Researcher: The target is DNA-binding protein HMf-1, with this sequence: MSVELPFAPVDTIIRRNAGGLRVSAEATAELAERIQRRGASIAARATEGADAEGRKTLMPADFGVEEVVDPDALELPIAPVDRIARLDIDDRYRVSMDARIALAQLLEADADDIAEGATRLARHAGRRTIKAEDVRMYLELVE

The starting binder is: DDDDEDDDDDDDERFFTLILIVIINRYIRFLHRAEDFFWKLLYQLKRAGHETNGGGSKARLQILIKMVRRILSRIIEMIRALKKAIRELLRQ

Predicted structure:
Amino acid sequence: MSVELPFAPVDTIIRRNAGGLRVSAEATAELAERIQRRGASIAARATEGADAEGRKTLMPADFGVEEVVDPDALELPIAPVDRIARLDIDDRYRVSMDARIALAQLLEADADDIAEGATRLARHAGRRTIKAEDVRMYLELVE
Amino acid sequence: DDDDEDDDDDDDERFFTLILIVIINRYIRFLHRAEDFFWKLLYQLKRAGHETNGGGSKARLQILIKMVRRILSRIIEMIRALKKAIRELLRQ
């Protein structure tokens, strides 16, 4: 499965959490892949919420988001996030603009969390470079 | 460090830190299971509210839906706090 998120926004997120450590391209790619899987899973669950109310349009509340942020405050671009939301759901569903923003803000928060955790693991190991295995290991601890 | 007594204390501290991380990991996994349960309950209540024609019964279902949303919000907040605790323990 191809990764929908561009490298640069994800790289920016991981570097803002890296505390001066170097960031391998593989760590950025792993982070992008992992939050894509999470986004597809969240959207699949959200369809159950819409179905329960007889809707085919996903809304922020279906993602557990009450208020969406200004999308300009997010590093993650909305269009790739919309594509992520659609990966594993039936094409009869629509994703409202606010739902796309809601998913992006959830994924960006997850990315910041994972990036900080991966940074702590790299430092704990005495390294100055964040590797893909740091992303994977952190997720083993918190998933 | 040159002091063997300090080394013993450091080893004990590292051991307890590892135990805490394991305990927190187990609790996070439990909270994920609880979250899944309450999402399913929320959907059942929403479906019941959607199919209900009686105003009083629909109003009671809306109260229950609001309560389950609060529970979900608390679980999500707890998971976030526990992840932060793991990150702090890794600083040590």

Modeller: Every structure and binding verdict here comes from computation, and none from experiment.

Researcher: Suppose I21V and Y43K go into the binder. I21 grazes target L141, while Y43 lies against target R45, E48 and G49 and hydrogen-bonds to the R45 backbone. What happens?

Modeller: Predicted binding weakens sharply, so the starting design remains our reference. V21 still grazes L141. K43 forms a salt bridge with E48 but leaves R45 and G49, and binder L90 loses its backbone hydrogen bond to target H124. The new charge pair apparently cannot compensate, though neither mutation can be blamed alone.

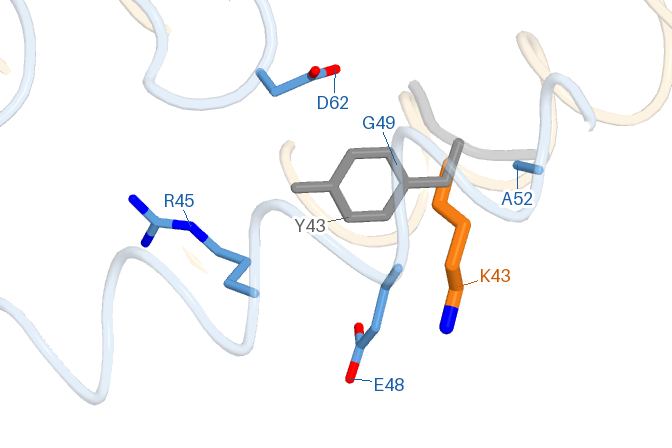
Y43K near target R45, E48 and G49, with the old side chain gray, the new one orange and target residues blue. Throughout, dashed lines are the polar contacts of just the one model drawn; only those that persist from model to model count as bonds in the text.

Researcher: Predict the consequence of Y43V with L90I. L90, on the binder's second helix, rests against target R120 and L121 besides bonding to H124.

Modeller: Probably stronger engagement, and this variant becomes the reference. V43 touches only target E48, so the tyrosine's wider contacts look dispensable. I90 nestles against R120, L121 and H124, and binder I86 gains target V142. A branched hydrophobic side chain may fit this patch better, but the two mutations share the credit.

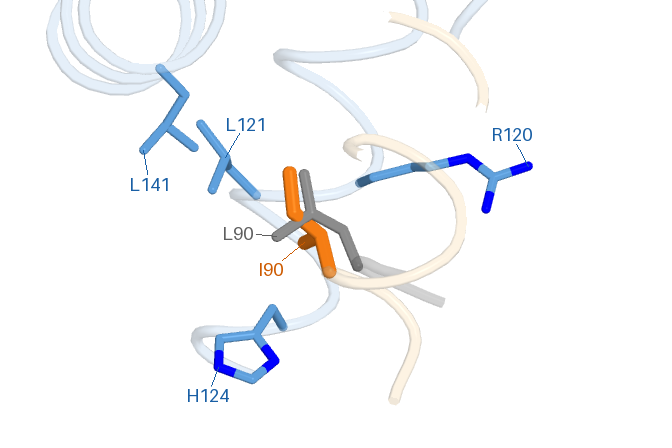
L90I among target R120, L121, H124 and L141.

Researcher: Could you check whether K46A with I90K makes a stronger partner? K46 leans on target E53, and I90 sits against target R120, L121 and H124.

Modeller: No, a far weaker one is predicted, with no reliable bound arrangement. Lysine would bring positive charge beside R120 and onto a hydrophobic patch, while alanine would shorten the reach toward E53. Either could contribute.

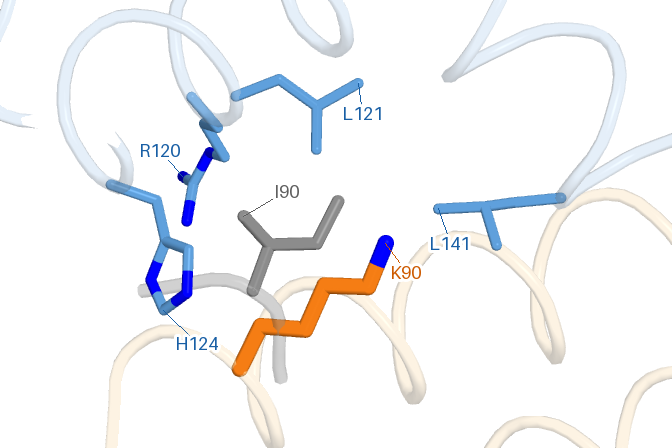
I90K, overlaid on the reference pose, with target R120, L121 and H124.

Researcher: Tell me whether K46Y with R47L affects binding. On the binder's first helix, K46 contacts target E53 and R47 contacts target A52.

Modeller: It seems to: predicted binding falls steeply, and the complex has no dependable structure. Both mutations remove flexible, positive side chains beside an acidic stretch of the target. Lost attraction or awkward bulk might be responsible.

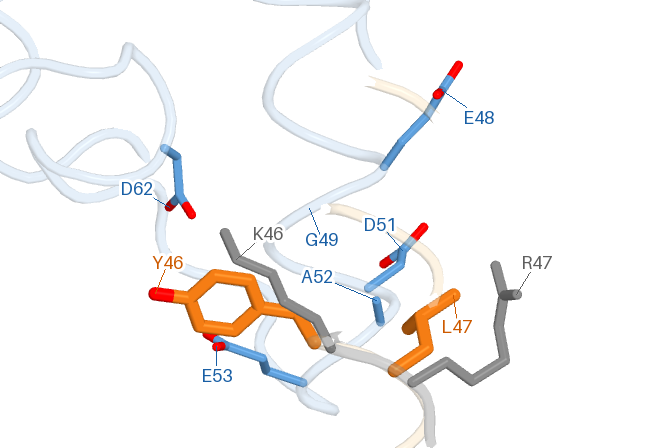
K46Y and R47L, overlaid on the reference pose, near target E48, D51, A52 and E53.

Researcher: What consequence does K46Q with R91S have? K46 touches target E53, and R91 sits close to the similarly charged target R120.

Modeller: Predicted binding becomes stronger, making this the new reference. Q46 keeps the E53 contact and adds a hydrogen bond to it. S91 hydrogen-bonds to R120, and binder N25 gains a bond to the target E140 backbone. Relieving repulsion at R120 plausibly helps, though the new bonds may matter too.

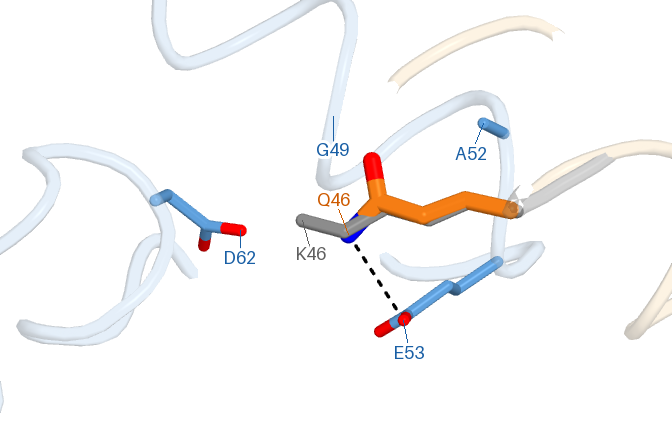
K46Q beside target G49, A52 and E53.

Researcher: Is the R14Q, H50Y variant going to bind worse? R14 has no lasting target contact. H50 lies over target E53 and G54 and hydrogen-bonds to the E53 backbone.

Modeller: No, about equally in the prediction, so the reference stays. Q14 makes no lasting contact either. Y50 covers the same residues without the hydrogen bond, suggesting that a ring against this helix end matters more than the bond.

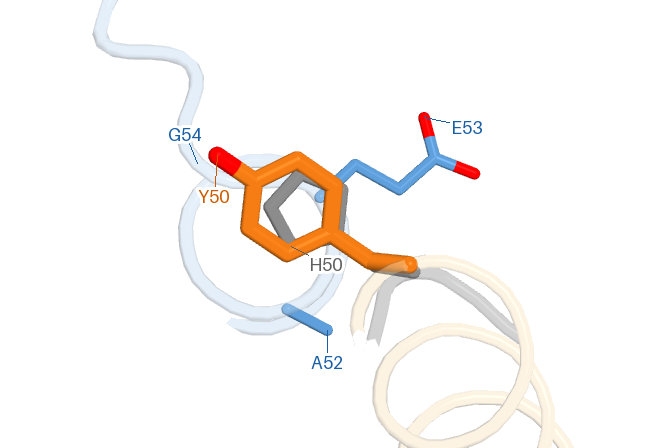
H50Y beside target A52, E53 and G54.

Researcher: Suppose R14Q is paired with N25R. R14 is free of the target, and N25 hydrogen-bonds to the backbone of target E140 and L141. What happens to binding?

Modeller: Probably little change. R25 keeps those bonds and leans on L141, but binder I28 loses target V142 and binder I86 loses L141. The gain and losses may cancel.

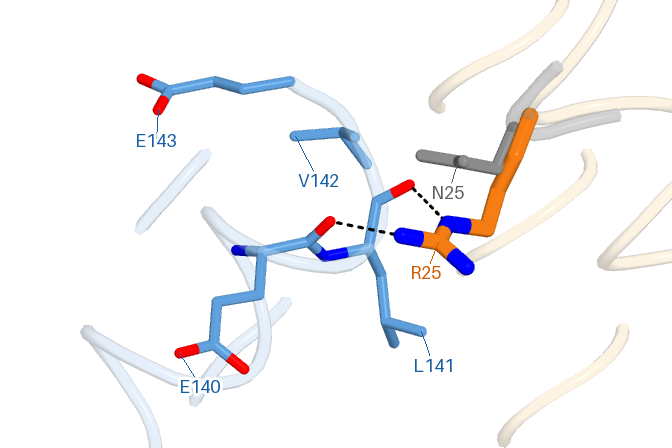
N25R near target E140, L141 and V142.

Researcher: Predict the consequence of H50T with R69L. H50 covers target E53 and G54, while R69 just brushes target A61.

Modeller: Probably weaker engagement. T50 only skims target A52 and E53, without the backbone bond, and L69 has no persistent contact. Since tyrosine is tolerated at 50, threonine may simply be too small, although R69L could contribute.

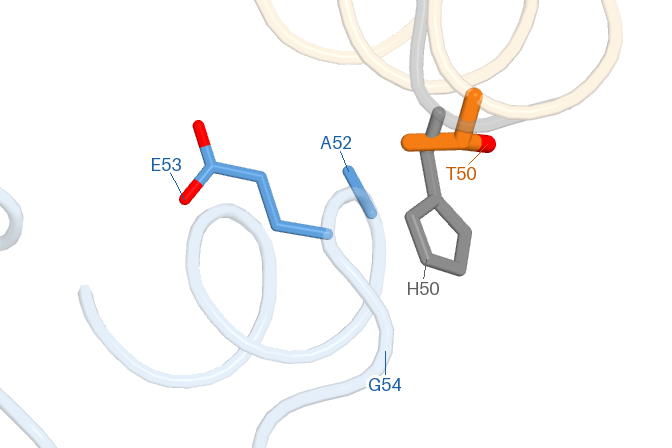
H50T beside target A52, E53 and G54.

Researcher: Does H50Y with E88D give the target a stronger partner? H50 rests on target E53 and G54, and E88 lightly touches target R120.

Modeller: No, an equivalent one is predicted. Y50 preserves the coverage, D88 forms a salt bridge with R120, and binder D36 forms another with target R45. Exposed charge pairs compete with water, which may explain the lack of benefit.

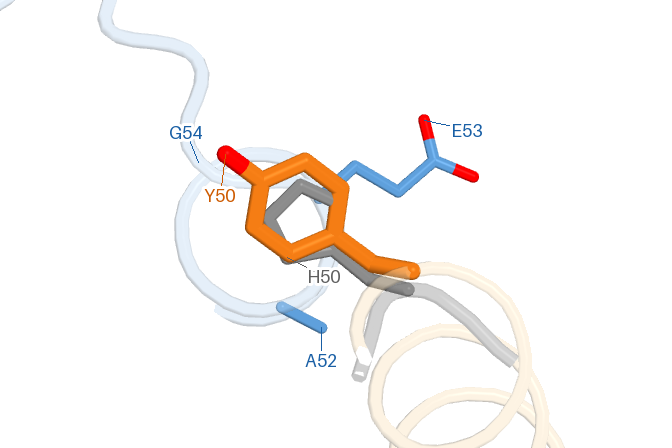
H50Y with target A52, E53 and G54 alongside.

Researcher: Tell me whether H50Y with S73K affects binding. H50 has its contacts with target E53 and G54, whereas S73 has no regular partner on the target.

Modeller: It doesn't appear to in the prediction. Y50 again lies over both residues, and K73 reaches target E66 for a salt bridge. That added charge pair also seems to be worth little.

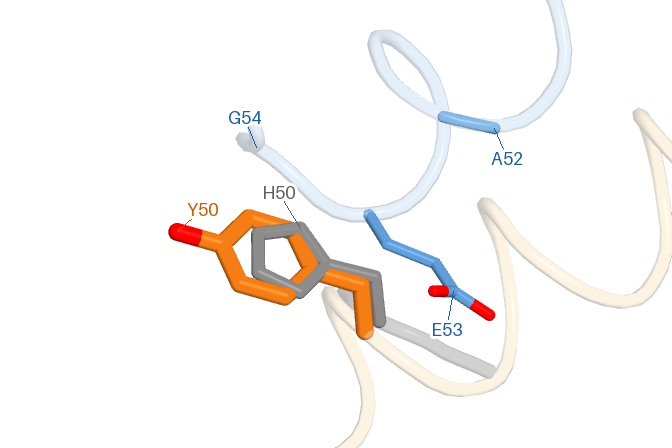
H50Y next to target E53 and G54.

Researcher: What consequence does N25R with V68A have? N25 bonds to the backbone of target E140 and L141, and V68 makes no sustained target contact.

Modeller: Essentially none; predicted binding is unchanged. A68 stays uninvolved, and R25 again keeps the bonds and presses on L141 as binder I28 and I86 lose contacts. Binder K83 also loses its salt bridge with target D113, suggesting that pair is expendable.

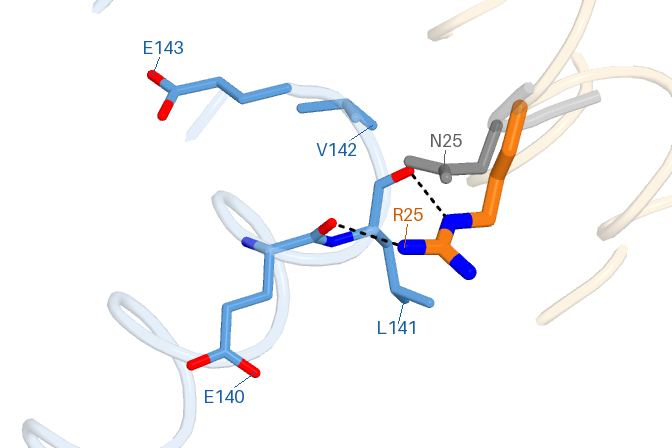
N25R alongside target E140, L141 and V142.

Researcher: Is the R29G, Q46M variant going to bind worse? R29 lies against the target's terminal E143, and Q46 touches and hydrogen-bonds to target E53.

Modeller: No, it is expected to bind about equally. G29 gives up its contact. M46 lies along target G49 and E53, while binder W39 gains G49 and a hydrogen bond to target E48. Position 46 apparently needs neither charge nor a hydrogen bond if a long, flexible side chain covers E53.

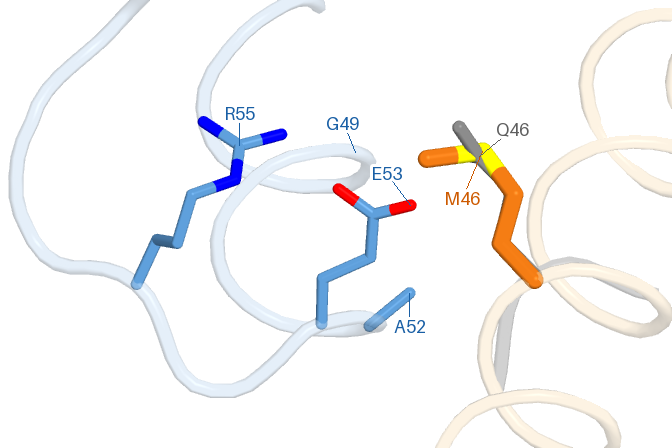
Q46M near target G49, A52 and E53.

Researcher: Suppose we introduce N25R and S91D. N25 holds the backbone of target E140 and L141, and S91 hydrogen-bonds to target R120. What then?

Modeller: Predicted binding hardly moves. R25 makes the same trade of contacts around L141, and D91 forms a salt bridge with R120. Avoiding positive charge at 91 may matter more than supplying negative charge.

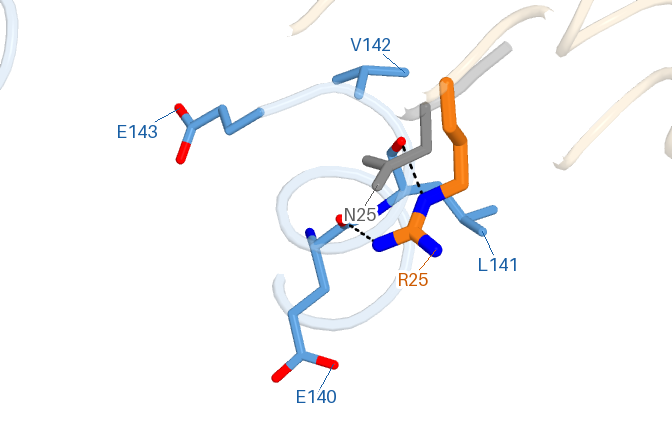
N25R by target E140, L141, V142 and E143.

Researcher: Predict the consequence of R87E with I90Q. R87 forms salt bridges with target D113 and E116 and lies against target G117, R120 and Y138. I90 contacts target R120, L121 and L141, with a backbone hydrogen bond to H124.

Modeller: Probably far weaker engagement, and no trustworthy pose emerges. Glutamate would face the acidic residues that arginine attracts, and glutamine would put a polar amide against leucines. Both are plausible causes, and this variant cannot separate them.

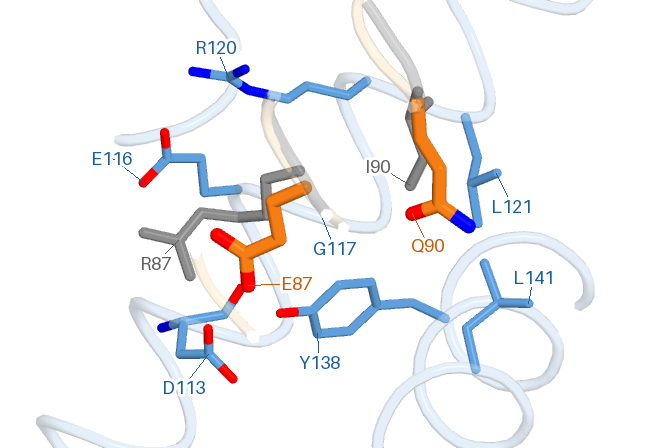
R87E and I90Q, overlaid on the reference pose, with target D113, E116, R120, L121 and L141.

Researcher: Could you check whether I86M with I90Y makes a stronger partner? I86 sits against target L141 and V142, and I90 against target R120, L121 and L141.

Modeller: No, the prediction is a much weaker one. M86 keeps L141 but loses V142. Y90 touches L121, H124 and L141 but leaves R120, and binder R87 stops lying against R120 too. The larger ring may disturb the fit, so shape seems to count alongside hydrophobicity, though M86 could share the blame.

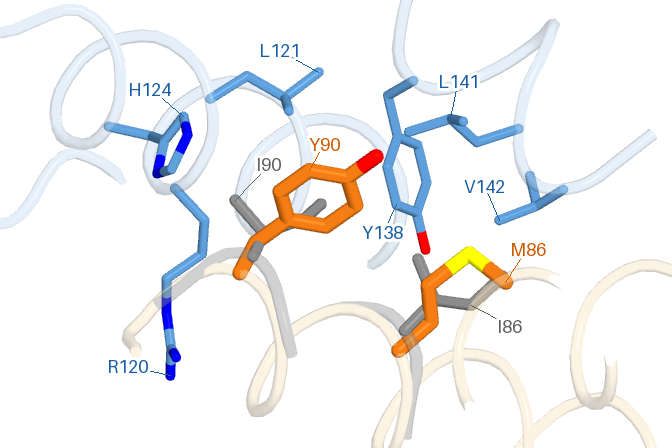
I86M and I90Y among target R120, L121, H124, L141 and V142.

Researcher: Tell me whether I28L with R29K affects binding. I28 touches target V142, and R29 touches target E143.

Modeller: Predicted binding appears unaffected. L28 keeps V142, while K29 only brushes target E140 and E143. Binder H32 gains a bond to the V142 backbone as binder N25 loses its bond to E140. The target's tail seems to accommodate conservative swaps.

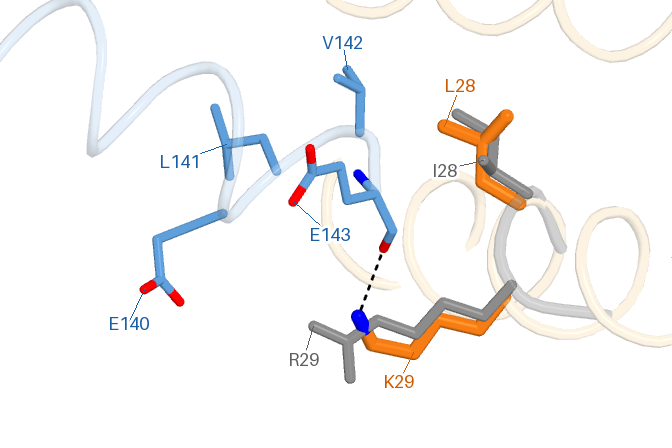
I28L and R29K near target E140, V142 and E143.

Researcher: What consequence does R69N with I90T have? R69 grazes target A61, and I90 occupies the patch formed by target R120, L121 and L141.

Modeller: Predicted binding becomes far weaker, with no convincing placement of the binder. Threonine branches like isoleucine but is smaller and polar, so it probably covers the leucines poorly. R69's marginal contact makes I90T the likelier cause, although R69L also features in a weaker variant.

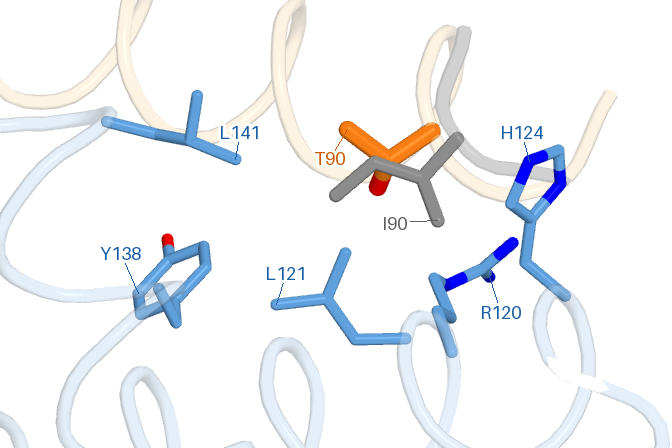
I90T with target R120, L121, H124 and L141.

Researcher: Is the N25K, H32N variant going to bind worse? N25 bonds to the backbone of target E140 and L141, and H32 rests on target E143.

Modeller: No, about equally, as modelled. K25 keeps the E140 bond and lies against L141 rather than bonding to it. N32 loses E143, which suggests that this terminal contact contributes little.

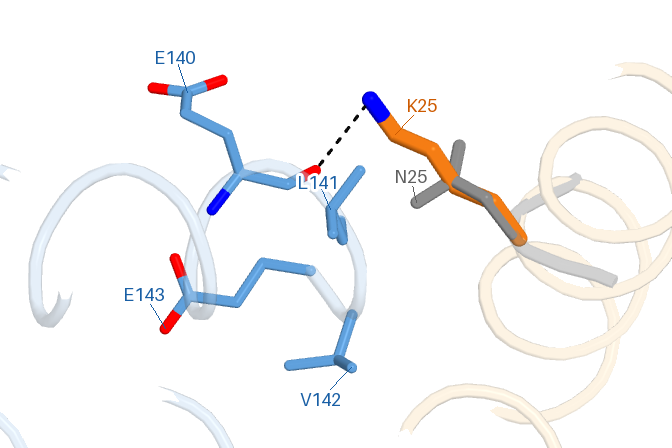
N25K beside target E140, L141 and V142.

Researcher: Suppose R29Y and E35L go in. R29 contacts target E143, and E35 forms a salt bridge with target R45. What happens to binding?

Modeller: Probably little change. Neither Y29 nor L35 keeps a stable target contact, so both original interactions appear dispensable.

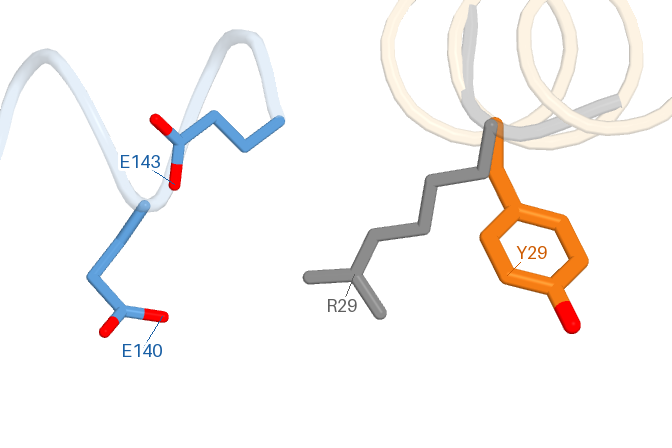
R29Y near target E140 and E143.

Researcher: Which design comes out best overall?

Modeller: The reference carrying Y43V, K46Q, L90I and R91S. It has a confidently modelled interface and is predicted to bind better than the starting design.

Its sequence is: DDDDEDDDDDDDERFFTLILIVIINRYIRFLHRAEDFFWKLLVQLQRAGHETNGGGSKARLQILIKMVRRILSRIIEMIRALKKAIRELISQ

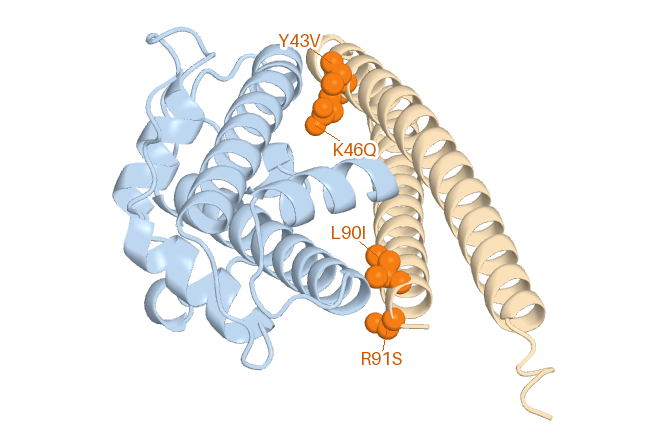
The whole final complex, with the target pale blue, the binder pale orange and side chains that differ from the start as orange spheres.

Researcher: What does this target want from a binder?

Modeller: Mutations come in pairs here, so each preference is an inference. On the binder's second helix, the predictions favor isoleucine at 86 and 90, covering target L121, L141 and V142. Every variant with a charged, polar or aromatic residue at 90 fares far worse. They also favor keeping R87 opposite target D113 and E116, and serine or aspartate rather than arginine at 91, beside target R120.

On the first helix, they favor valine over lysine at 43, flexible glutamine or methionine at 46 against target E53, retaining R47, and a histidine or tyrosine ring at 50 rather than a small side chain. Binder positions 25, 29, 32 and 35 tolerate substitution, and extra surface salt bridges bring no clear predicted gain. Above all, the predictions favor a close hydrophobic fit around binder position 90, with no added positive charge facing target R120.